Mutating a minibinder against a 4'-phosphopantetheinyl transferase domain

The target is a 4'-phosphopantetheinyl transferase domain-containing protein from Muribaculaceae: MTELTAGCCRLYLCPVPDTAGSRRDCEKAAVESLIAQALGEGMELTHSPEGAPSVSGHPDLRISISHSTNHCLLAVGNSPHINIGVDIESPRPQLLRVAQRFLTPAEEDSANRCGDETLKLGLLLKYWTAKEAVYKAALTPGLALKEIHITPDFTSAQARGSKFSLFWHSLPAGETIALACLEP

The starting design is a 66-residue minibinder: ELTLEDLFRNFSIERVEVFFDDDGNITLRLRLRDRRDGSTRRVFVFIEYVDDGRFTALVADFSYDF

The site includes a helical region, where target Val98 and Trp128 offer nonpolar surface near Arg92, Arg97 and Arg101. It also takes in a charged group of target residues (Asp87, Glu89, Glu132 and Lys136), a strand carrying Ile65 to His67, and a loop around Gly142. The binder meets these with its strands and C-terminal tail. All structures and binding effects here, however plausible, are computed predictions, not measurements. Each mutant is compared with the parent sequence, the best design up to that point.

The first mutant combines R41W, S63W and D65I, and basically leaves predicted binding where it was. The pose shifts. Binder position 41 no longer sets a positive charge beside target Arg24, but also stops packing against it. In the tail, Trp63 reaches target Arg23, while position 65 trades target His47, Pro53 and Ile65 for Glu27 and His67. Gains and losses may cancel, and the parent stays.

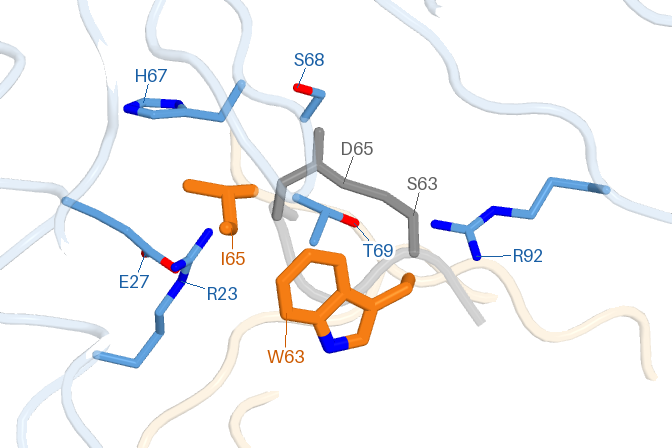
D65I and S63W near target Arg23, Glu27 and His67, with the old binder laid onto the new pose, old side chains gray, new ones orange and target residues blue. Dashes in these pictures mark polar contacts in a single prediction; some don't hold up in repeat predictions, and the text doesn't count them.

Next is F19T, in the first strand. Its predicted effect on binding is favorable. Binder Phe19 rested on target Gly142, whereas Thr19 touches both Gly142 and Ala144. The pose shifts, bringing binder Glu17 against the same loop and binder Arg15 against target Pro49 and Glu50. A smaller side chain plausibly lets the strand settle closer. This mutant becomes the parent.

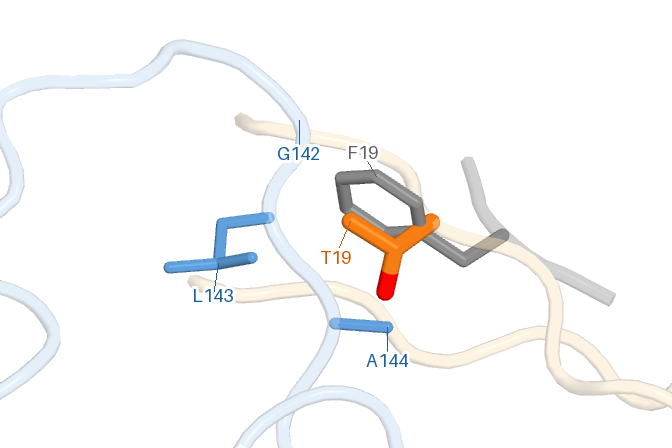
F19T beside target Gly142, Leu143 and Ala144.

Following F44I, in the third strand, the modelled complex shows essentially unchanged binding. The ring of binder Phe44 lay against target Trp128, Glu132 and Leu145, and isoleucine keeps only Trp128. New backbone hydrogen bonds from the fourth strand to target Arg92 and Gln94 may compensate. Phe44 is retained.

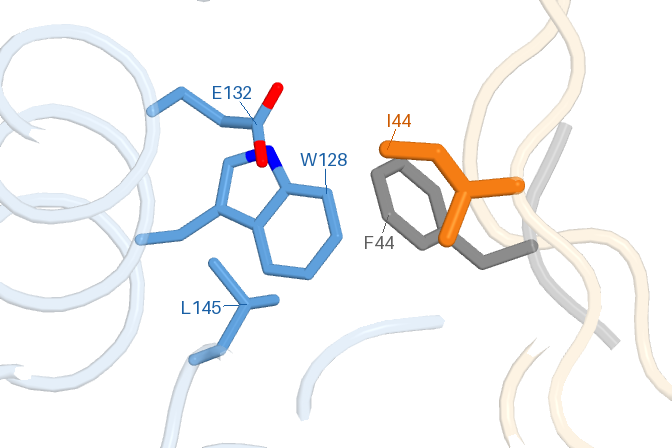
F44I with target Trp128, Glu132 and Leu145.

With E1N, L32A, A60M and D65S, the target is predicted to be bound better than by the parent sequence. In the fourth strand, binder Ala60 only grazed target Gln94, but the long, flexible Met60 packs against Arg92, Gln94 and Leu95. Binder Ser65 replaces a salt bridge to target Lys136 with hydrogen bonds to Ser66, Asp87 and Lys136; a neutral hydroxyl can partner either charge. Binder Asn1 gives up a salt bridge to target Arg97 and hydrogen-bonds to Gln94, while position 32 makes no lasting contact. The credit cannot be divided, and all four mutations are carried forward.

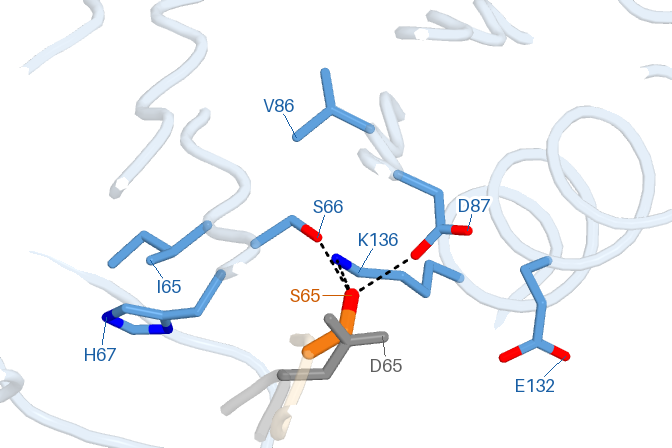
D65S among target residues including Ser66, Asp87 and Lys136.

Together, E17D, R33K, R42I and L58V push predicted binding downward. Binder Glu17 hydrogen-bonded to target Tyr135 and the Gly142 backbone, and the shorter aspartate holds neither. Binder Ile42 packs against target Tyr135 but cannot replace the salt bridges from Arg42 to target Asp87, Glu89 and Glu132. Binder Lys33 avoids a like-charge approach to target Arg24, and Val58 keeps target Arg97 and Val98 while adding Gln94. The pose also shifts, so the lost polar contacts are only likely causes. The mutant is discarded.

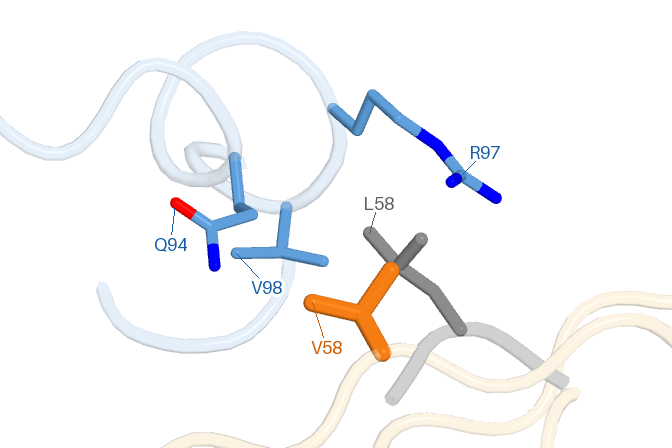
L58V against target Gln94, Arg97 and Val98.

The computed effect of E17K, R29V and D37Q on binding is strongly detrimental. Binder Lys17 keeps a hydrogen bond to target Gly142 but loses Tyr135. Binder Val29, short and uncharged, gives up both a salt bridge to target Glu132 and packing against Tyr135. In the shifted pose, loop residue Gln37 gains hydrogen bonds to target Arg24 and Asp25, which apparently cannot make up for this. The parent is unchanged.

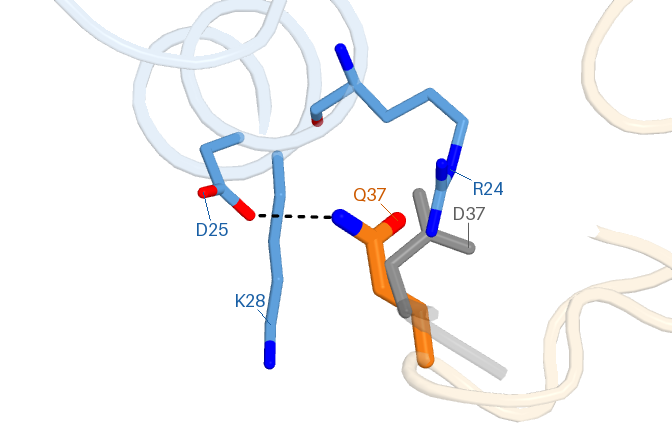
D37Q near target Arg24, Asp25 and Lys28, with the old binder laid onto the new pose.

Following R31N, S63Y and Y64Q, the complex shows about the same predicted binding. Binder Arg31 had little contact to lose. Binder Tyr63 adds target Arg23 and Thr69 to its neighbors His67 and Ser68, but Gln64 loses the backbone hydrogen bonds to target His67. These changes in the tail may offset each other, and none is kept.

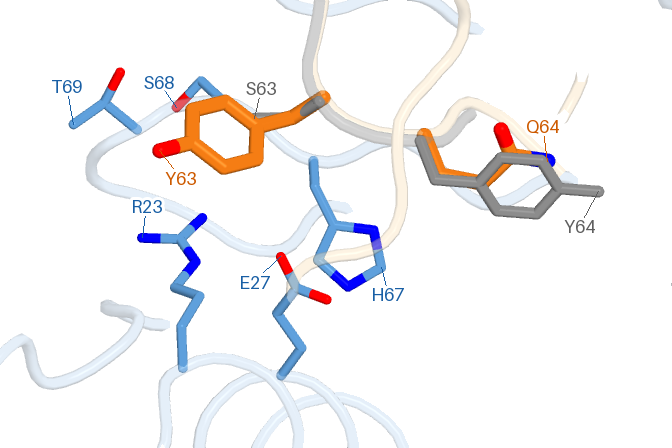
S63Y and Y64Q near target Arg23, His67, Ser68 and Thr69.

After F44Y, the target is expected to be bound about as well as by the parent sequence. The ring still lies against target Trp128 and Glu132, now also touches Leu145, and donates a hydrogen bond to Glu132 through its hydroxyl. Meanwhile the tail loses hydrogen bonds to target Ser66 and His67. Position 44 appears tolerant, and phenylalanine stays.

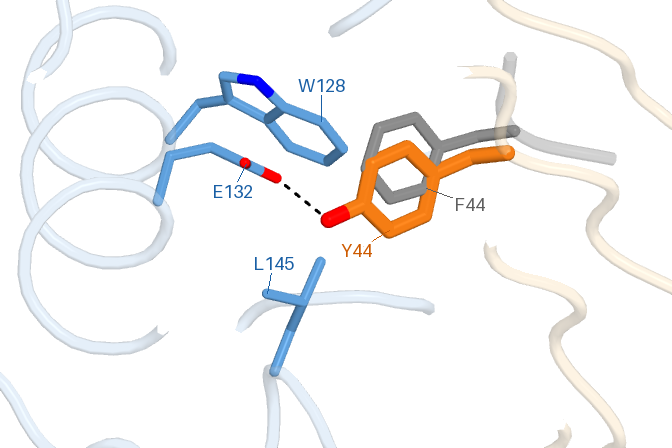
F44Y with target Trp128, Glu132 and Leu145.

Removing the terminal side chain with F66G pushes predicted binding upward. Binder Phe66 packed against target His47 and Pro53, and its backbone bonded to Lys136. Glycine keeps only the backbone hydrogen bond to target Ile65, while binder Glu48 gains a salt bridge to target Arg101. The local contacts do not explain the gain, though a more flexible terminus might fit with less strain. Gly66 joins the parent.

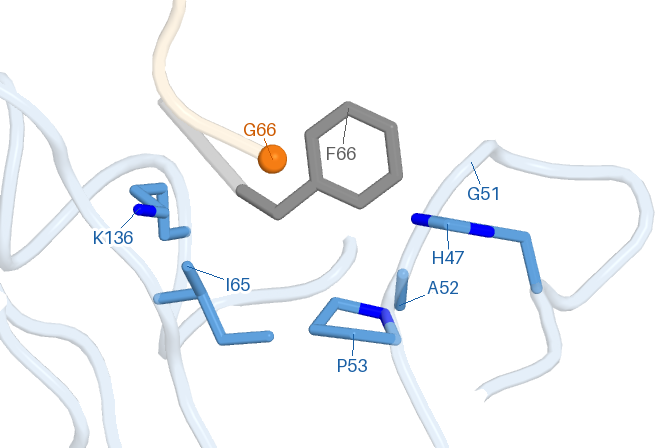
F66G near target His47, Pro53, Ile65 and Lys136.

The effect of G24P, V50H and D61V on binding is predicted to be favorable. Binder positions 24 and 50 have no stable target contact before or after, although proline may stiffen its loop. Binder Asp61 only brushed target Arg92, whereas Val61 bonds to it through the backbone, perhaps because valine favors a strand conformation. Binder Asp22 also gains a salt bridge to target Lys146, while that of binder Glu48 disappears. No single cause stands out, and all three mutations are adopted.

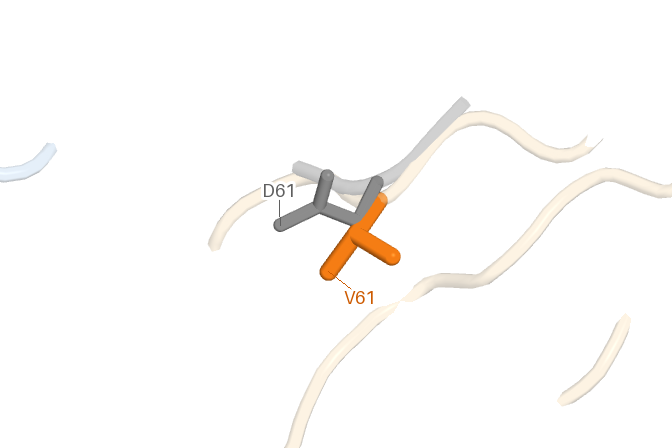
D61V, with no target residue close enough to be drawn.

Following D21E, L58E, M60E and G66A, the modelled complex shows severely impaired binding. Binder Glu58 and Glu60 form salt bridges to target Arg101 and Arg97, respectively. However, they replace nonpolar side chains lying against target Val98, and the packing of Met60 against target Arg92 and Leu95 is lost. Binder Glu21 drops its salt bridge to target Arg101, while Ala66 keeps the terminal backbone bond. Stripping water from carboxylates at a nonpolar patch probably costs more than the new ion pairs return. The parent stands.

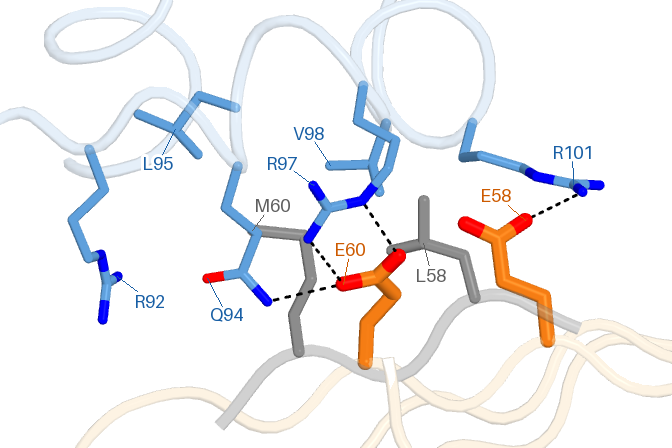
L58E and M60E near target Arg92, Leu95, Arg97, Val98 and Arg101.

With S63P, the target is predicted to be bound about as well as by the parent sequence. Proline touches target His67 and Ser68 just as serine did, suggesting that neither a hydroxyl nor a backbone NH is needed here. Ser63 remains.

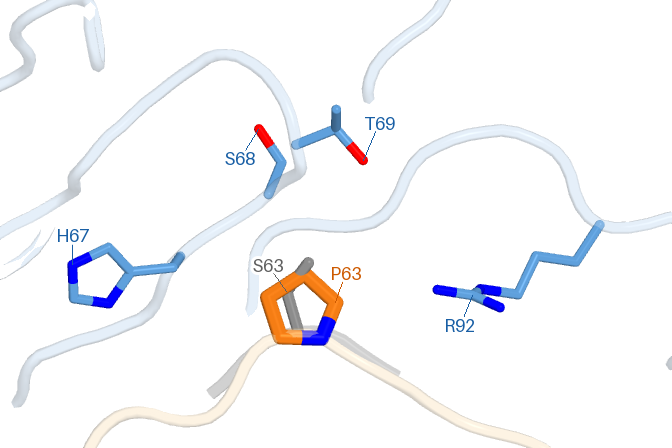
S63P beside target His67 and Ser68.

In the fourth strand, F62Q pushes predicted binding downward. Binder Gln62 still touches target Arg92 and Trp128 and adds hydrogen bonds to Asp87 and Glu89, but the tail loses contacts with target His67, Ser68 and Lys136. An aromatic ring probably suits the flat arginine and tryptophan side chains better than an amide does, and may steady the tail. Phe62 is kept.

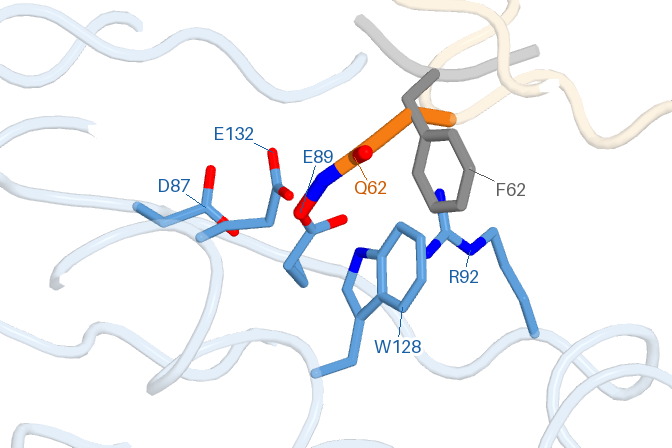
F62Q among target Asp87, Glu89, Arg92 and Trp128.

The computed effect of L58A, V61I, S65D and G66Y on binding is roughly neutral. Binder Ala58 loses most of the leucine's packing, while Ile61 preserves the backbone bond to target Arg92. Binder Asp65 forms a salt bridge to target Lys136 but sits near the like charge of Asp87. Binder Tyr66 packs against target Glu27, Lys28 and His67, which may balance the losses. The parent does not change.

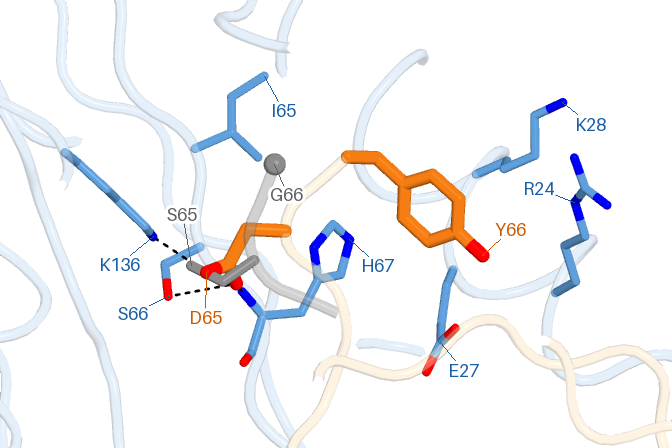
G66Y and S65D near target Glu27, Lys28, His67 and Lys136, with the old binder laid onto the new pose.

Following R15K, D21W and Y64Q, the complex shows essentially unchanged predicted binding. Binder Lys15 makes only glancing contact with target Glu50, and Trp21 loses the salt bridge to target Arg101. Binder Gln64 gives up a hydrogen bond to target His47 but holds His67 through the backbone. The lost contacts seem dispensable here, and the parent is retained.

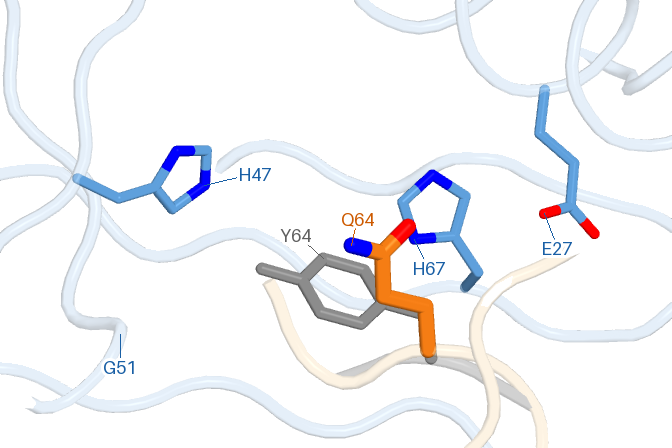
Y64Q near target Glu27, His47, Gly51 and His67.

The best design carries E1N, F19T, G24P, L32A, V50H, A60M, D61V, D65S and F66G. It is predicted to bind far better than the starting design, through a confidently modelled interface: NLTLEDLFRNFSIERVEVTFDDDPNITLRLRARDRRDGSTRRVFVFIEYHDDGRFTALVMVFSYSG

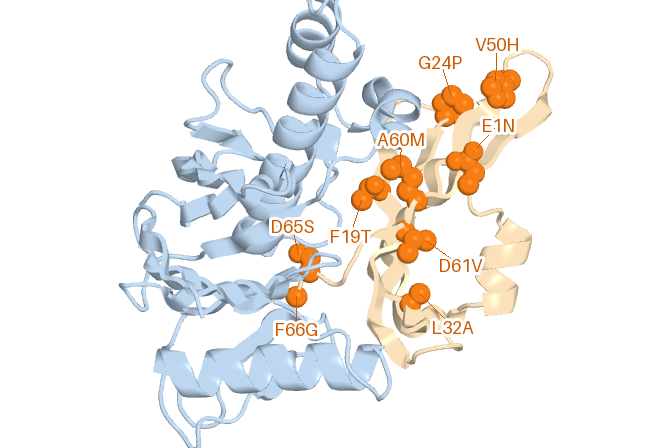
The whole final complex, with the target pale blue, the binder pale orange and side chains that differ from the start as orange spheres.

The predictions favor a binder that covers target Val98, Trp128 and the neighboring arginines with nonpolar side chains: Phe46, Leu58, Met60 and, with the most direct support, an aromatic ring at 62. Position 44 accepts phenylalanine, tyrosine or isoleucine. They also favor a small threonine at binder position 19 against the target Gly142 loop. Binder Glu17 reaching target Tyr135, and binder Arg29 and Arg42 facing the acids around target Glu132, appear worth keeping, although they were changed only in combinations.

Backbone hydrogen bonds to target Arg101, Arg92 and Ile65 complete the modelled interface. In the binder's tail, position 63 is permissive, serine suits the mixed charges around 65, and glycine is preferred to phenylalanine at 66. The changes to avoid are acids at 58 and 60 together, shortening or reversing the charged side chains that face target Tyr135 and Glu132, and trading the ring at 62 for extra hydrogen bonds.